User: A threonine lies on an exposed strand of bacterial dephospho-CoA kinase, flanked by loops and helices, and a nanobody is modelled against that site.

The target sequence is: MKIIGIGGMNGSGKDTVAKYLSEKFGFLNASATEMFLEELKKRGWPPDRESKRKLSAEWRREFGLGVIVDKGVELFNADPKKYKGLAVGSLRNPGEADRVHELGGIMLWVDAEPSIRYERIQKNLAERKGTHVEENKTFEEFLAEEKAEMKHSGDAATLSMGDVKARADITLDNSANVDSFKKTIEKALAAYL

The starting nanobody is: QVQLVESGGGLVQTGDSLRLSCAASGRTSSIELMGWFRQAPGKERELVAAINKDETYIYYADFAKGRFTISRDNAKNMLYLRMSSLKPEDTAVYYCAAALVWIKDISASIFDYWGQGTQVTVSS

Backbone model:
């Protein structure tokens, strides 16, 4: 089973990687975000940041630091002939990245220019329903929060995007258009696919 | 969307040093990897050295180790290649290149942007 874990900067378009792997290469697209939202709905919990934090902590206590990756593997194994591999998106915990590597997978990190990421986030807030995302922030506030999220903790159990990035085998830029990004994905993964 | 301009090439003697520079402009924050390639007449273009955005990964070809040093200044969007103990075999056009992806298995095919090249000629 080929496993590709995906992390990245907020607003980088990291979901495009898993979507493209699913559409073009027959991968199962297992989204951490969708897993959390589905479980919150089952529990009758609001889809807010505190509920996600609480659920994340509970799952890590009960199932370990690689719980999202392991749940993706379970989905794959429910019908293993259907898919050519597993893409696990939206990984924000370095313990998940370590789990990807333990299973013989690779980690991707997706980035884009901060101004472009900010604009994408603002546009998505205006267009989406039923999804909780960050409140309207100034660009300066956005940069300050990202800087804090990127600080290394040194602890695999602690949420740190900097520690996820440090575990990346491949880094990709998505500042341009989607067709350019698809070519970048194919170049980056040529030896693995 | 990225332009690369090399400078610093020229004619030198065996044993001399040169520093090549590459100025990057445009959407430079998207560059994940920069490198130097060279191409001698009748030969294939070959990787000389590469350095990623965070400077956590630096590569040198075997012929470059101990003689060449790659560095970058992200604030100025500059890439450098310091070449010392130059030999006639180092005679080539040297190209600056940039990629929107970093991977360990570096080849020319991953680079998206190329400079026009600068000639380095080492006389015997």
């Amino acid at each position: 089973m080929k496993i590709i874990g995906i992390g990245g900067m907020n607003g980088s378009g990291k979901d495009t990687v898993a979507k493209y792997l699913s559409e073009k290469f027959g991968f199962l697209n297992a989204s951490a975000t969708e897993m959390f939202l589905e479980e919150l709905k089952k529990r009758g919990w609001p889809p807010d940041r505190e509920s996600k934090r609480k659920l994340s902590a509970e799952w890590r206590r009960e199932f370990g630091l690689g719980v999202i990756v392991d749940k993706g593997v379970e989905l794959f194994n429910a019908d293993p002939k259907k898919y050519k591999g597993l893409a696990v998106g939206s990984l924000r915990n370095p313990g998940e990245a370590d789990r990807v590597h333990e299973l013989g997978g690779i980690m991707l990190w997706v980035d884009a220019e901060p101004s472009i990421r900010y604009e994408r986030i603002q546009k998505n807030l205006a267009e989406r329903k039923g999804t909780h995302v960050e409140e309207n922030k100034t660009f300066e506030e956005f940069l300050a929060e990202e800087k804090a999220e990127m600080k290394h903790s040194g602890d695999a159990a602690t949420l740190s995007m900097g520690d996820v990035k440090a575990r990346a085998d491949i880094t990709l830029d998505n500042s341009a258009n989607v067709d350019s990004f698809k070519k970048t994905i194919e170049k980056a993964l040529a030896a693995y696919l | 969307q990225v332009q690369l301009v090399e400078s610093g090439g020229g004619l030198v003697q065996t044993g001399d040093s040169l520093r090549l520079s590459c100025a990057a402009s445009g959407r430079t924050s998207s560059i994940e990897l920069m490198g130097w390639f060279r191409q001698a007449p009748g030969k294939e273009r070959e990787l000389v050295a590469a350095i990623n955005k965070d400077e956590t990964y630096i590569y040198y070809a075997d012929f470059a180790k101990g003689r060449f040093t790659i560095s970058r200044d992200n604030a100025k969007n500059m890439l450098y290649l310091r070449m010392s103990s130059l030999k006639p075999e180092d005679t080539a056009v040297y190209y600056c290149a940039a990629a929107l992806v970093w991977i360990k298995d570096i080849s020319a095919s991953i680079f998206d942007y190329w400079g026009q090249g600068t000639q380095v000629t080492v006389s015997s």

How should I read changes to this design?

Advisor: Every structure and effect on binding here is computed by a predictive model, not measured. Numbering runs sequentially along each chain, with no antibody scheme. Each round makes substitutions in the nanobody and is compared with the baseline, the best design so far. Only improvements are carried forward.

User: In CDR3, Trp102 rests against the target's Asp169, Ile170 and Thr171, with a backbone hydrogen bond to that threonine. Does Trp102→Leu favour binding or disfavour it?

Advisor: It strongly disfavours it, the prediction says. The model can no longer place the nanobody reliably. Leucine is still hydrophobic, but probably cannot cover the strand as the broad indole ring does.

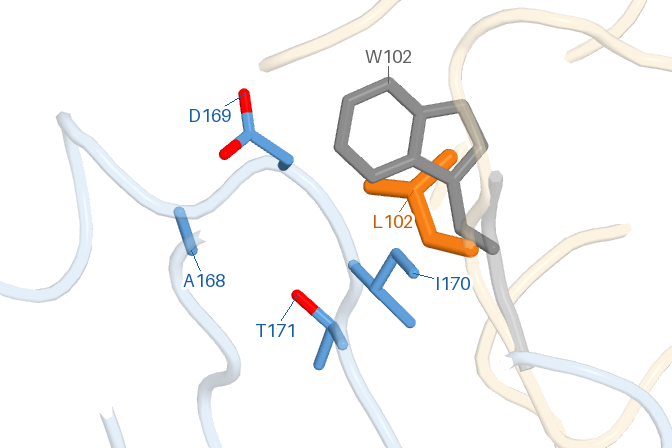
Trp102→Leu beside the target's Asp169, Ile170 and Thr171, with the old side chain grey, the new one orange and target residues blue. In every panel, a dashed line is a polar contact in that particular model; some don't hold up in repeat predictions, and the text doesn't count them.

User: Ile110, also in CDR3, grazes the target's Lys187. Would Ile110→Arg give a stronger or weaker binder?

Advisor: Much weaker, as predicted, with no dependable binding position. A positive charge beside that lysine may be repelled.

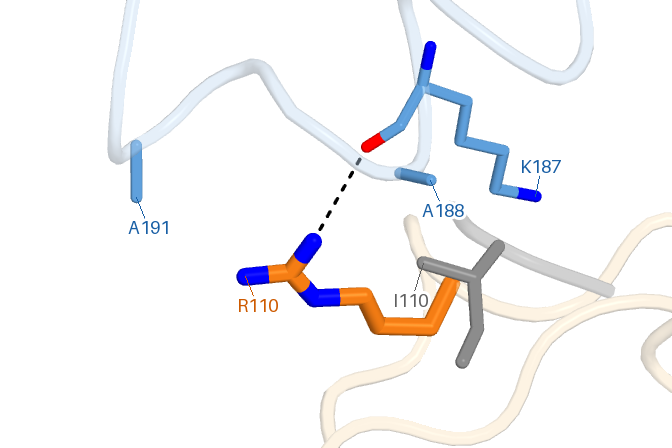
Ile110→Arg near the target's Lys187 and Ala188.

User: Trp102 covers the strand, and its neighbour Ile103 contacts the target's Ile170. Is Trp102→Arg with Ile103→Gln harmful or helpful?

Advisor: Very harmful in the prediction, and the docking becomes uncertain. Polar side chains plausibly suit Ile170 poorly, though the two effects cannot be separated.

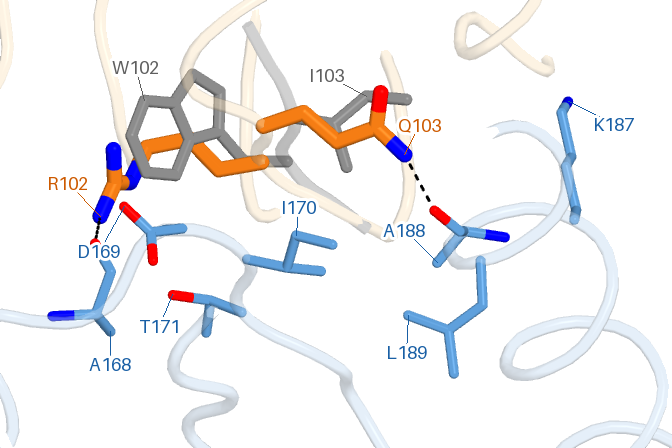
Trp102→Arg and Ile103→Gln near the target's Asp169, Ile170 and Ala188.

User: Take Ile103, against the target's Ile170, and Ser107, which has no lasting contact. Do Ile103→Leu and Ser107→Arg favour binding?

Advisor: They are predicted to favour it, and both enter the baseline. Leu103 now meets the target's Ala188, while Arg107 brushes Lys187. Leucine's different branching may suit that helix, but neither substitution can take the credit alone.

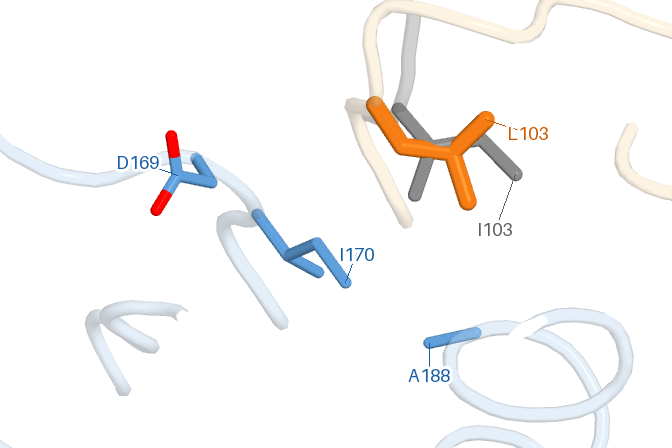
Ile103→Leu with the target's Asp169, Ile170 and Ala188.

User: Tyr57 in CDR2 has no persistent contact with the target. Would you call Tyr57→His stronger or weaker?

Advisor: Stronger, by prediction, so His57 joins the baseline. It makes no persistent contact either, which leaves the gain unexplained.

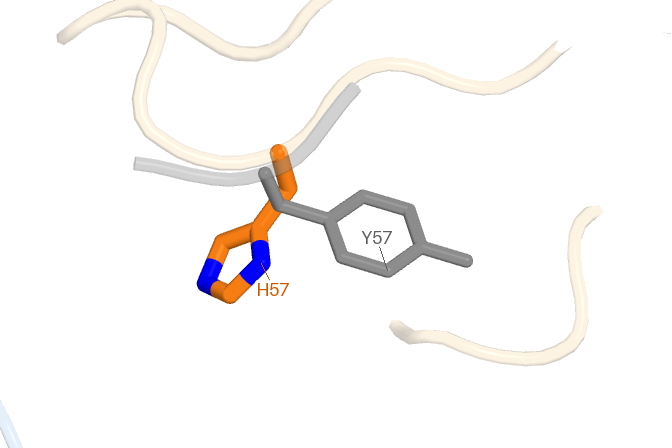
Tyr57→His, with no target residue close enough to draw.

User: Arg27 in CDR1 forms a salt bridge with the target's Glu113, and Trp102 lies over Asp169 and Ile170. Is Arg27→Asn with Trp102→Tyr harmful or helpful?

Advisor: Severely harmful, the model suggests, and no convincing complex emerges. Asparagine cannot keep the charge pair, and tyrosine offers a smaller ring. Either loss could be responsible.

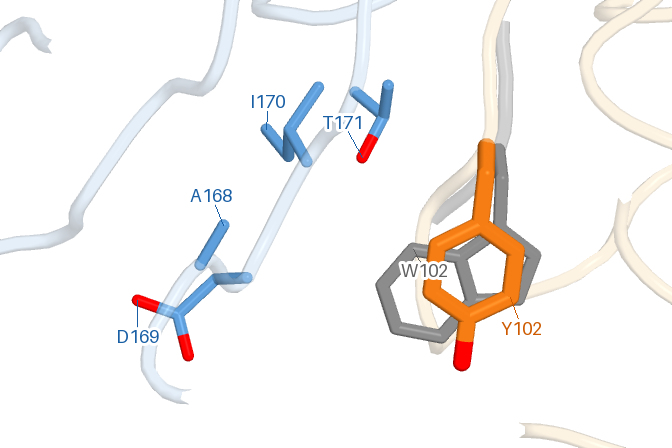
Trp102→Tyr beside the target's Asp169, Ile170 and Thr171.

User: Arg27 pairs with the target's Glu113, while Ser109 in CDR3 just reaches Lys187. How do Arg27→Gln and Ser109→Pro affect binding?

Advisor: They disfavour it in the model, so both are dropped. Gln27 holds no regular contact, and Pro109 still skims Lys187. The lost salt bridge is a likely cost, although proline could also constrain the loop.

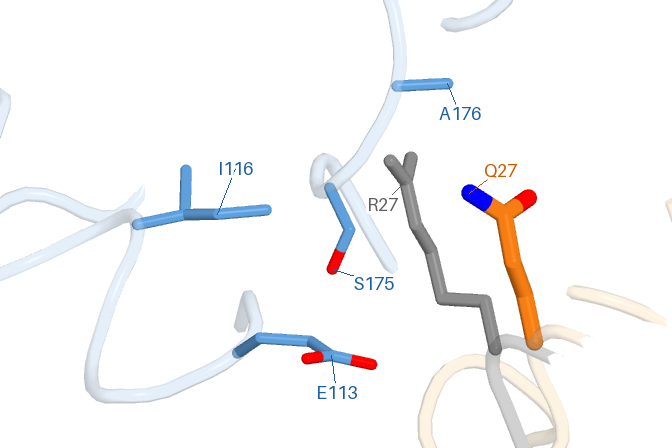
Arg27→Gln near the target's Glu113, Ser175 and Ala176.

User: Ser29 in CDR1 hydrogen-bonds to the target's Glu113, and Val101 in CDR3 sits against Leu172 and Ala188. With Ser29→Phe and Val101→Ala, is the binder stronger or weaker?

Advisor: Much stronger, as computed, and both go into the baseline. Phe29 spreads across the target's loop from Asp111 through Ala112 and Glu113 to Pro114. Ala101 only lightly meets Thr171, Leu172, Thr184 and Ala188.

Elsewhere in the nanobody, Ile110 gains contact with Ala188, Arg27 loses its salt bridge, and Glu32 is no longer close to the like charge of Asp111 or snug against Thr171. The ring's broad contact may outweigh the losses, and alanine may let CDR3 settle differently, but this round cannot divide the credit.

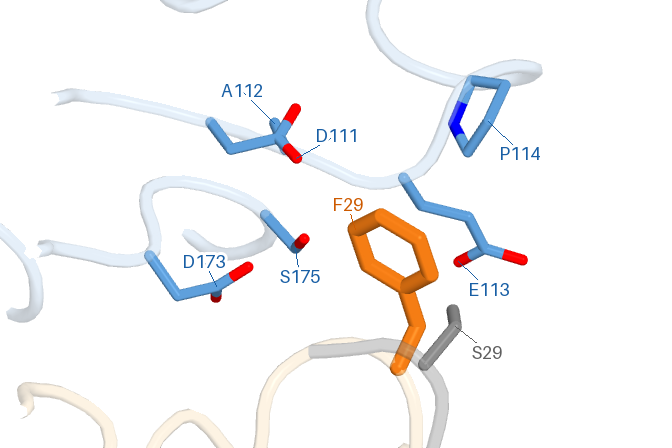
Ser29→Phe beside the target's Asp111, Ala112, Glu113 and Pro114.

User: Ile110 now leans on the target's Lys187 and Ala188. Is Ile110→Leu harmful or helpful?

Advisor: Neither, apparently: predicted binding is comparable, so isoleucine stays. Leu110 keeps the Lys187 contact without Ala188. Given the arginine result, a nonpolar side chain seems to matter more here than its exact shape.

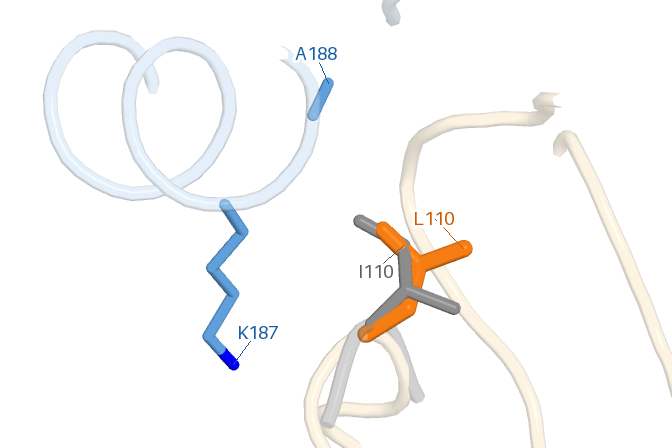
Ile110→Leu with the target's Lys187 and Ala188.

User: Glu32 in CDR1 hydrogen-bonds to the target's Thr171 but sits near the similarly charged Asp173. Trp102 covers Asp169 and Ile170. Do Glu32→His and Trp102→Thr favour binding or disfavour it?

Advisor: They are expected to disfavour it heavily. His32 contacts Thr171 and hydrogen-bonds to Asp173. Thr102 keeps the backbone pairing with Thr171 and adds a hydrogen bond to that backbone, but leaves Asp169 and Ile170 uncovered. The new polar contacts seem not to replace the ring, though histidine may carry its own cost.

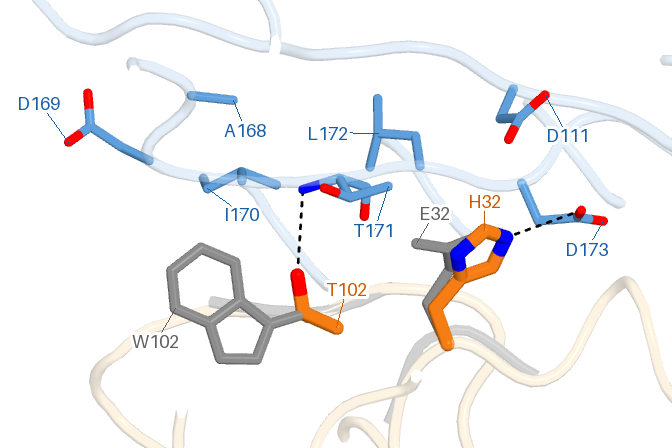
Trp102→Thr and Glu32→His near the target's Asp169, Ile170, Thr171 and Asp173.

User: Leu100 in CDR3 makes a backbone hydrogen bond with the target's Asp173. Would Leu100→Ala be stronger or weaker?

Advisor: Neither; it is predicted to be much as before, and leucine remains. Ala100 makes the same bond, which suggests that this position works mainly through its backbone.

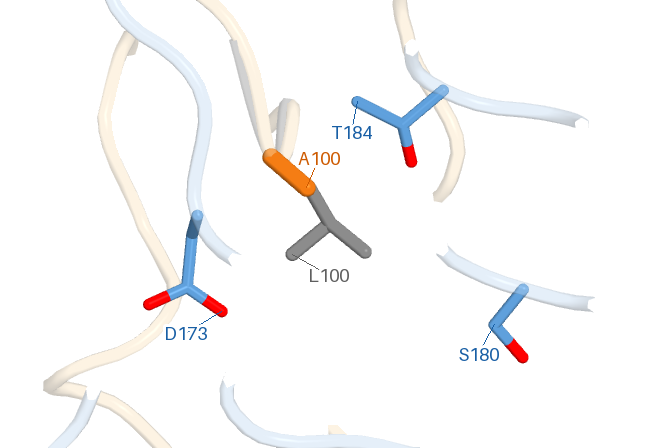
Leu100→Ala near the target's Asp173, Ser180 and Thr184.

User: Phe29 spans the target's Asp111 to Pro114, and Ser109 grazes Lys187. Is Phe29→Asn with Ser109→Gln harmful or helpful?

Advisor: Harmful, going by the prediction. Asn29 reaches only Glu113, while Gln109 stays at the fringe of Lys187. The shrunken contact at position 29 is the likelier cause, though it is not isolated here.

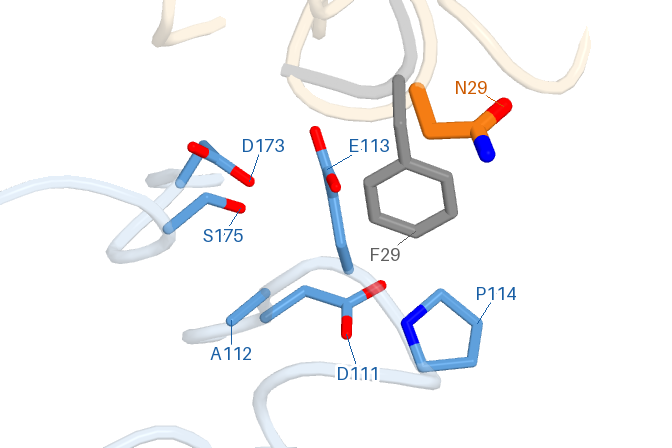
Phe29→Asn beside the target's loop from Asp111 to Pro114.

User: Glu32 has its hydrogen bond to the target's Thr171 and its acidic neighbour Asp173. Does Glu32→Arg favour binding or disfavour it?

Advisor: The model says it disfavours it, even though Arg32 forms salt bridges with the target's Asp111 and Asp173. The hydrogen bond to Thr171 disappears, as it did with histidine. That bond may be worth more than the new charge pairs, which must pay for displacing water.

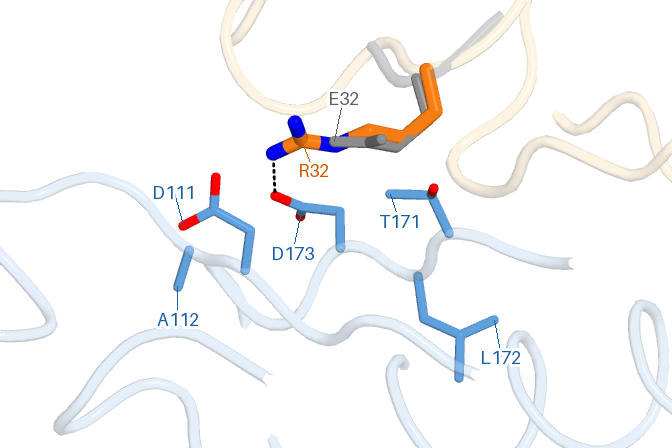
Glu32→Arg near the target's Asp111, Thr171 and Asp173.

User: Phe29 lies along the target's Asp111 to Pro114. If Phe29→Thr is made alone, is the result stronger or weaker?

Advisor: Weaker, in the prediction. Thr29 touches and hydrogen-bonds to Glu113, which also picks up the nanobody's Arg27 and Ser30, while Glu32 comes near Asp111 again. This single substitution suggests that the ring's broad coverage is worth more than polar contacts focused on Glu113.

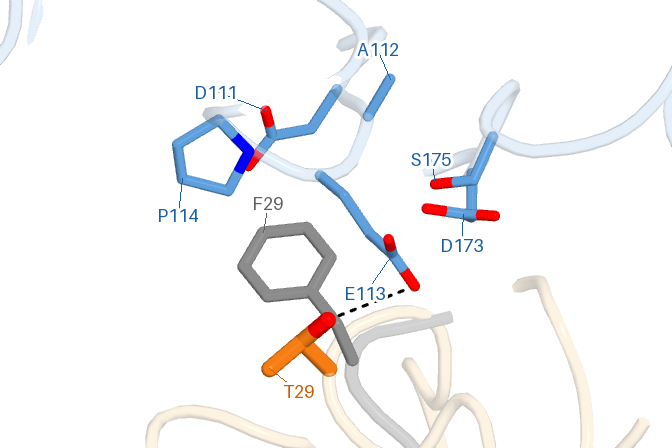
Phe29→Thr beside the target's Asp111, Ala112, Glu113 and Pro114.

User: Trp102 lies against the target's Asp169 and Ile170 and pairs with the Thr171 backbone. Is Trp102→Met harmful or helpful?

Advisor: Harmful, as modelled. Met102 retains the backbone bond but loses the contacts with Asp169 and Ile170. As with leucine, a hydrophobic chain seems a poor stand-in for a wide, flat ring.

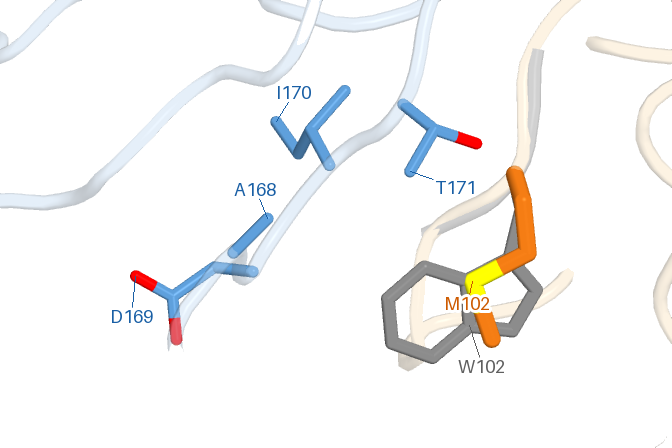
Trp102→Met beside the target's Asp169, Ile170 and Thr171.

User: In the current baseline, Arg107 hydrogen-bonds to the backbone of the target's Lys187. Does Arg107→Asn favour binding or disfavour it?

Advisor: Neither, the prediction suggests, so arginine stays. Asn107 has no sustained target contact, implying that this hydrogen bond adds little. That hints that Leu103 mattered more when the two arrived together, although the baseline has changed since.

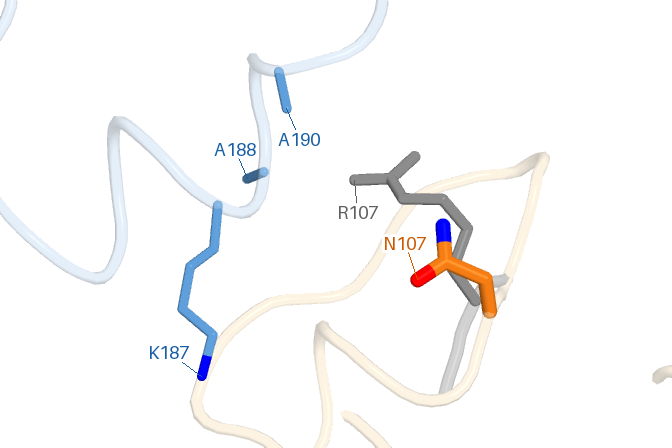
Arg107→Asn near the target's Lys187, Ala188 and Ala190.

User: Phe29 covers the target's Asp111 to Pro114, and Ala101 sits lightly among Thr171, Leu172, Thr184 and Ala188. Would Phe29→Leu with Ala101→Arg be stronger or weaker?

Advisor: Far weaker, as predicted, and the nanobody finds no trustworthy placement. Arginine may be too bulky and charged for the space between strand and helix, and leucine gives up the ring. Their separate costs are unknown.

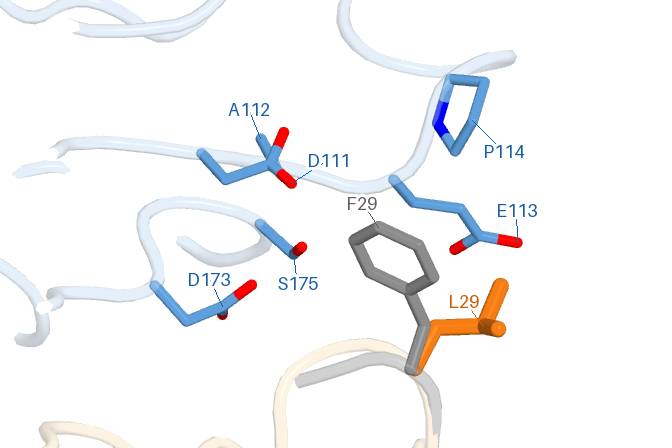
Phe29→Leu, laid onto the earlier design's pose, beside the target's Asp111 to Pro114.

User: Phe29 rests on the target's Asp111 to Pro114, and Trp102 on Asp169 and Ile170. Is Phe29→Gly with Trp102→Ser harmful or helpful?

Advisor: Harmful, the model indicates. Gly29 only skims Glu113 and Asp173, and Ser102 keeps just the backbone bond to Thr171. The nanobody also loses Ser30's hydrogen bond to Asp173 and Ile110's contact with Ala188. Removing both rings probably loosens the wider interface.

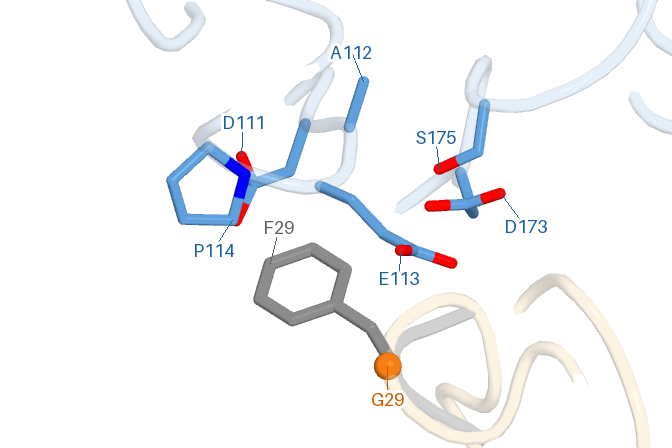
Phe29→Gly near the target's Glu113 and Asp173.

User: Which design comes out best overall?

Advisor: The one carrying Ser29→Phe, Tyr57→His, Val101→Ala, Ile103→Leu and Ser107→Arg. It is predicted to bind far better than the start, with a confidently modelled interface, though whether it really binds is unknown.

Its sequence is: QVQLVESGGGLVQTGDSLRLSCAASGRTFSIELMGWFRQAPGKERELVAAINKDETHIYYADFAKGRFTISRDNAKNMLYLRMSSLKPEDTAVYYCAAALAWLKDIRASIFDYWGQGTQVTVSS

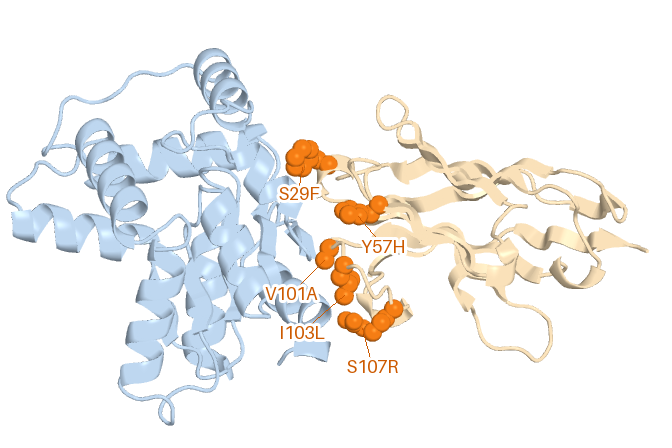
The whole final complex, with the target pale blue, the nanobody pale orange and side chains that differ from the start as orange spheres.

User: What does this target want from a binder?

Advisor: The predictions favour a CDR3 that pairs with the target's strand, backbone to backbone, from position 100 to Asp173 and from position 102 to Thr171. They also favour large aromatic side chains: Trp102 over the target's Asp169 and Ile170, and Phe29 across Asp111 to Pro114.

Around these, they favour Glu32 hydrogen-bonding to Thr171, and isoleucine or leucine at 110 against Lys187. A small residue at 101 and leucine at 103 fit well, though each arrived with another substitution, and His57 helps for no visible reason. The nanobody's Ser30 hydrogen-bonds to the target's Asp173 and Ser175, and its Asp54 and Asp112 form salt bridges with Lys165 and Lys187 respectively, but these positions are untested. Position 100 tolerates alanine, and 107 tolerates asparagine.

The predictions argue against giving up either ring, and against arginine at 32, at 110 and possibly at 101. Even on this acidic surface, added salt bridges and hydrogen bonds do not by themselves make a better predicted binder.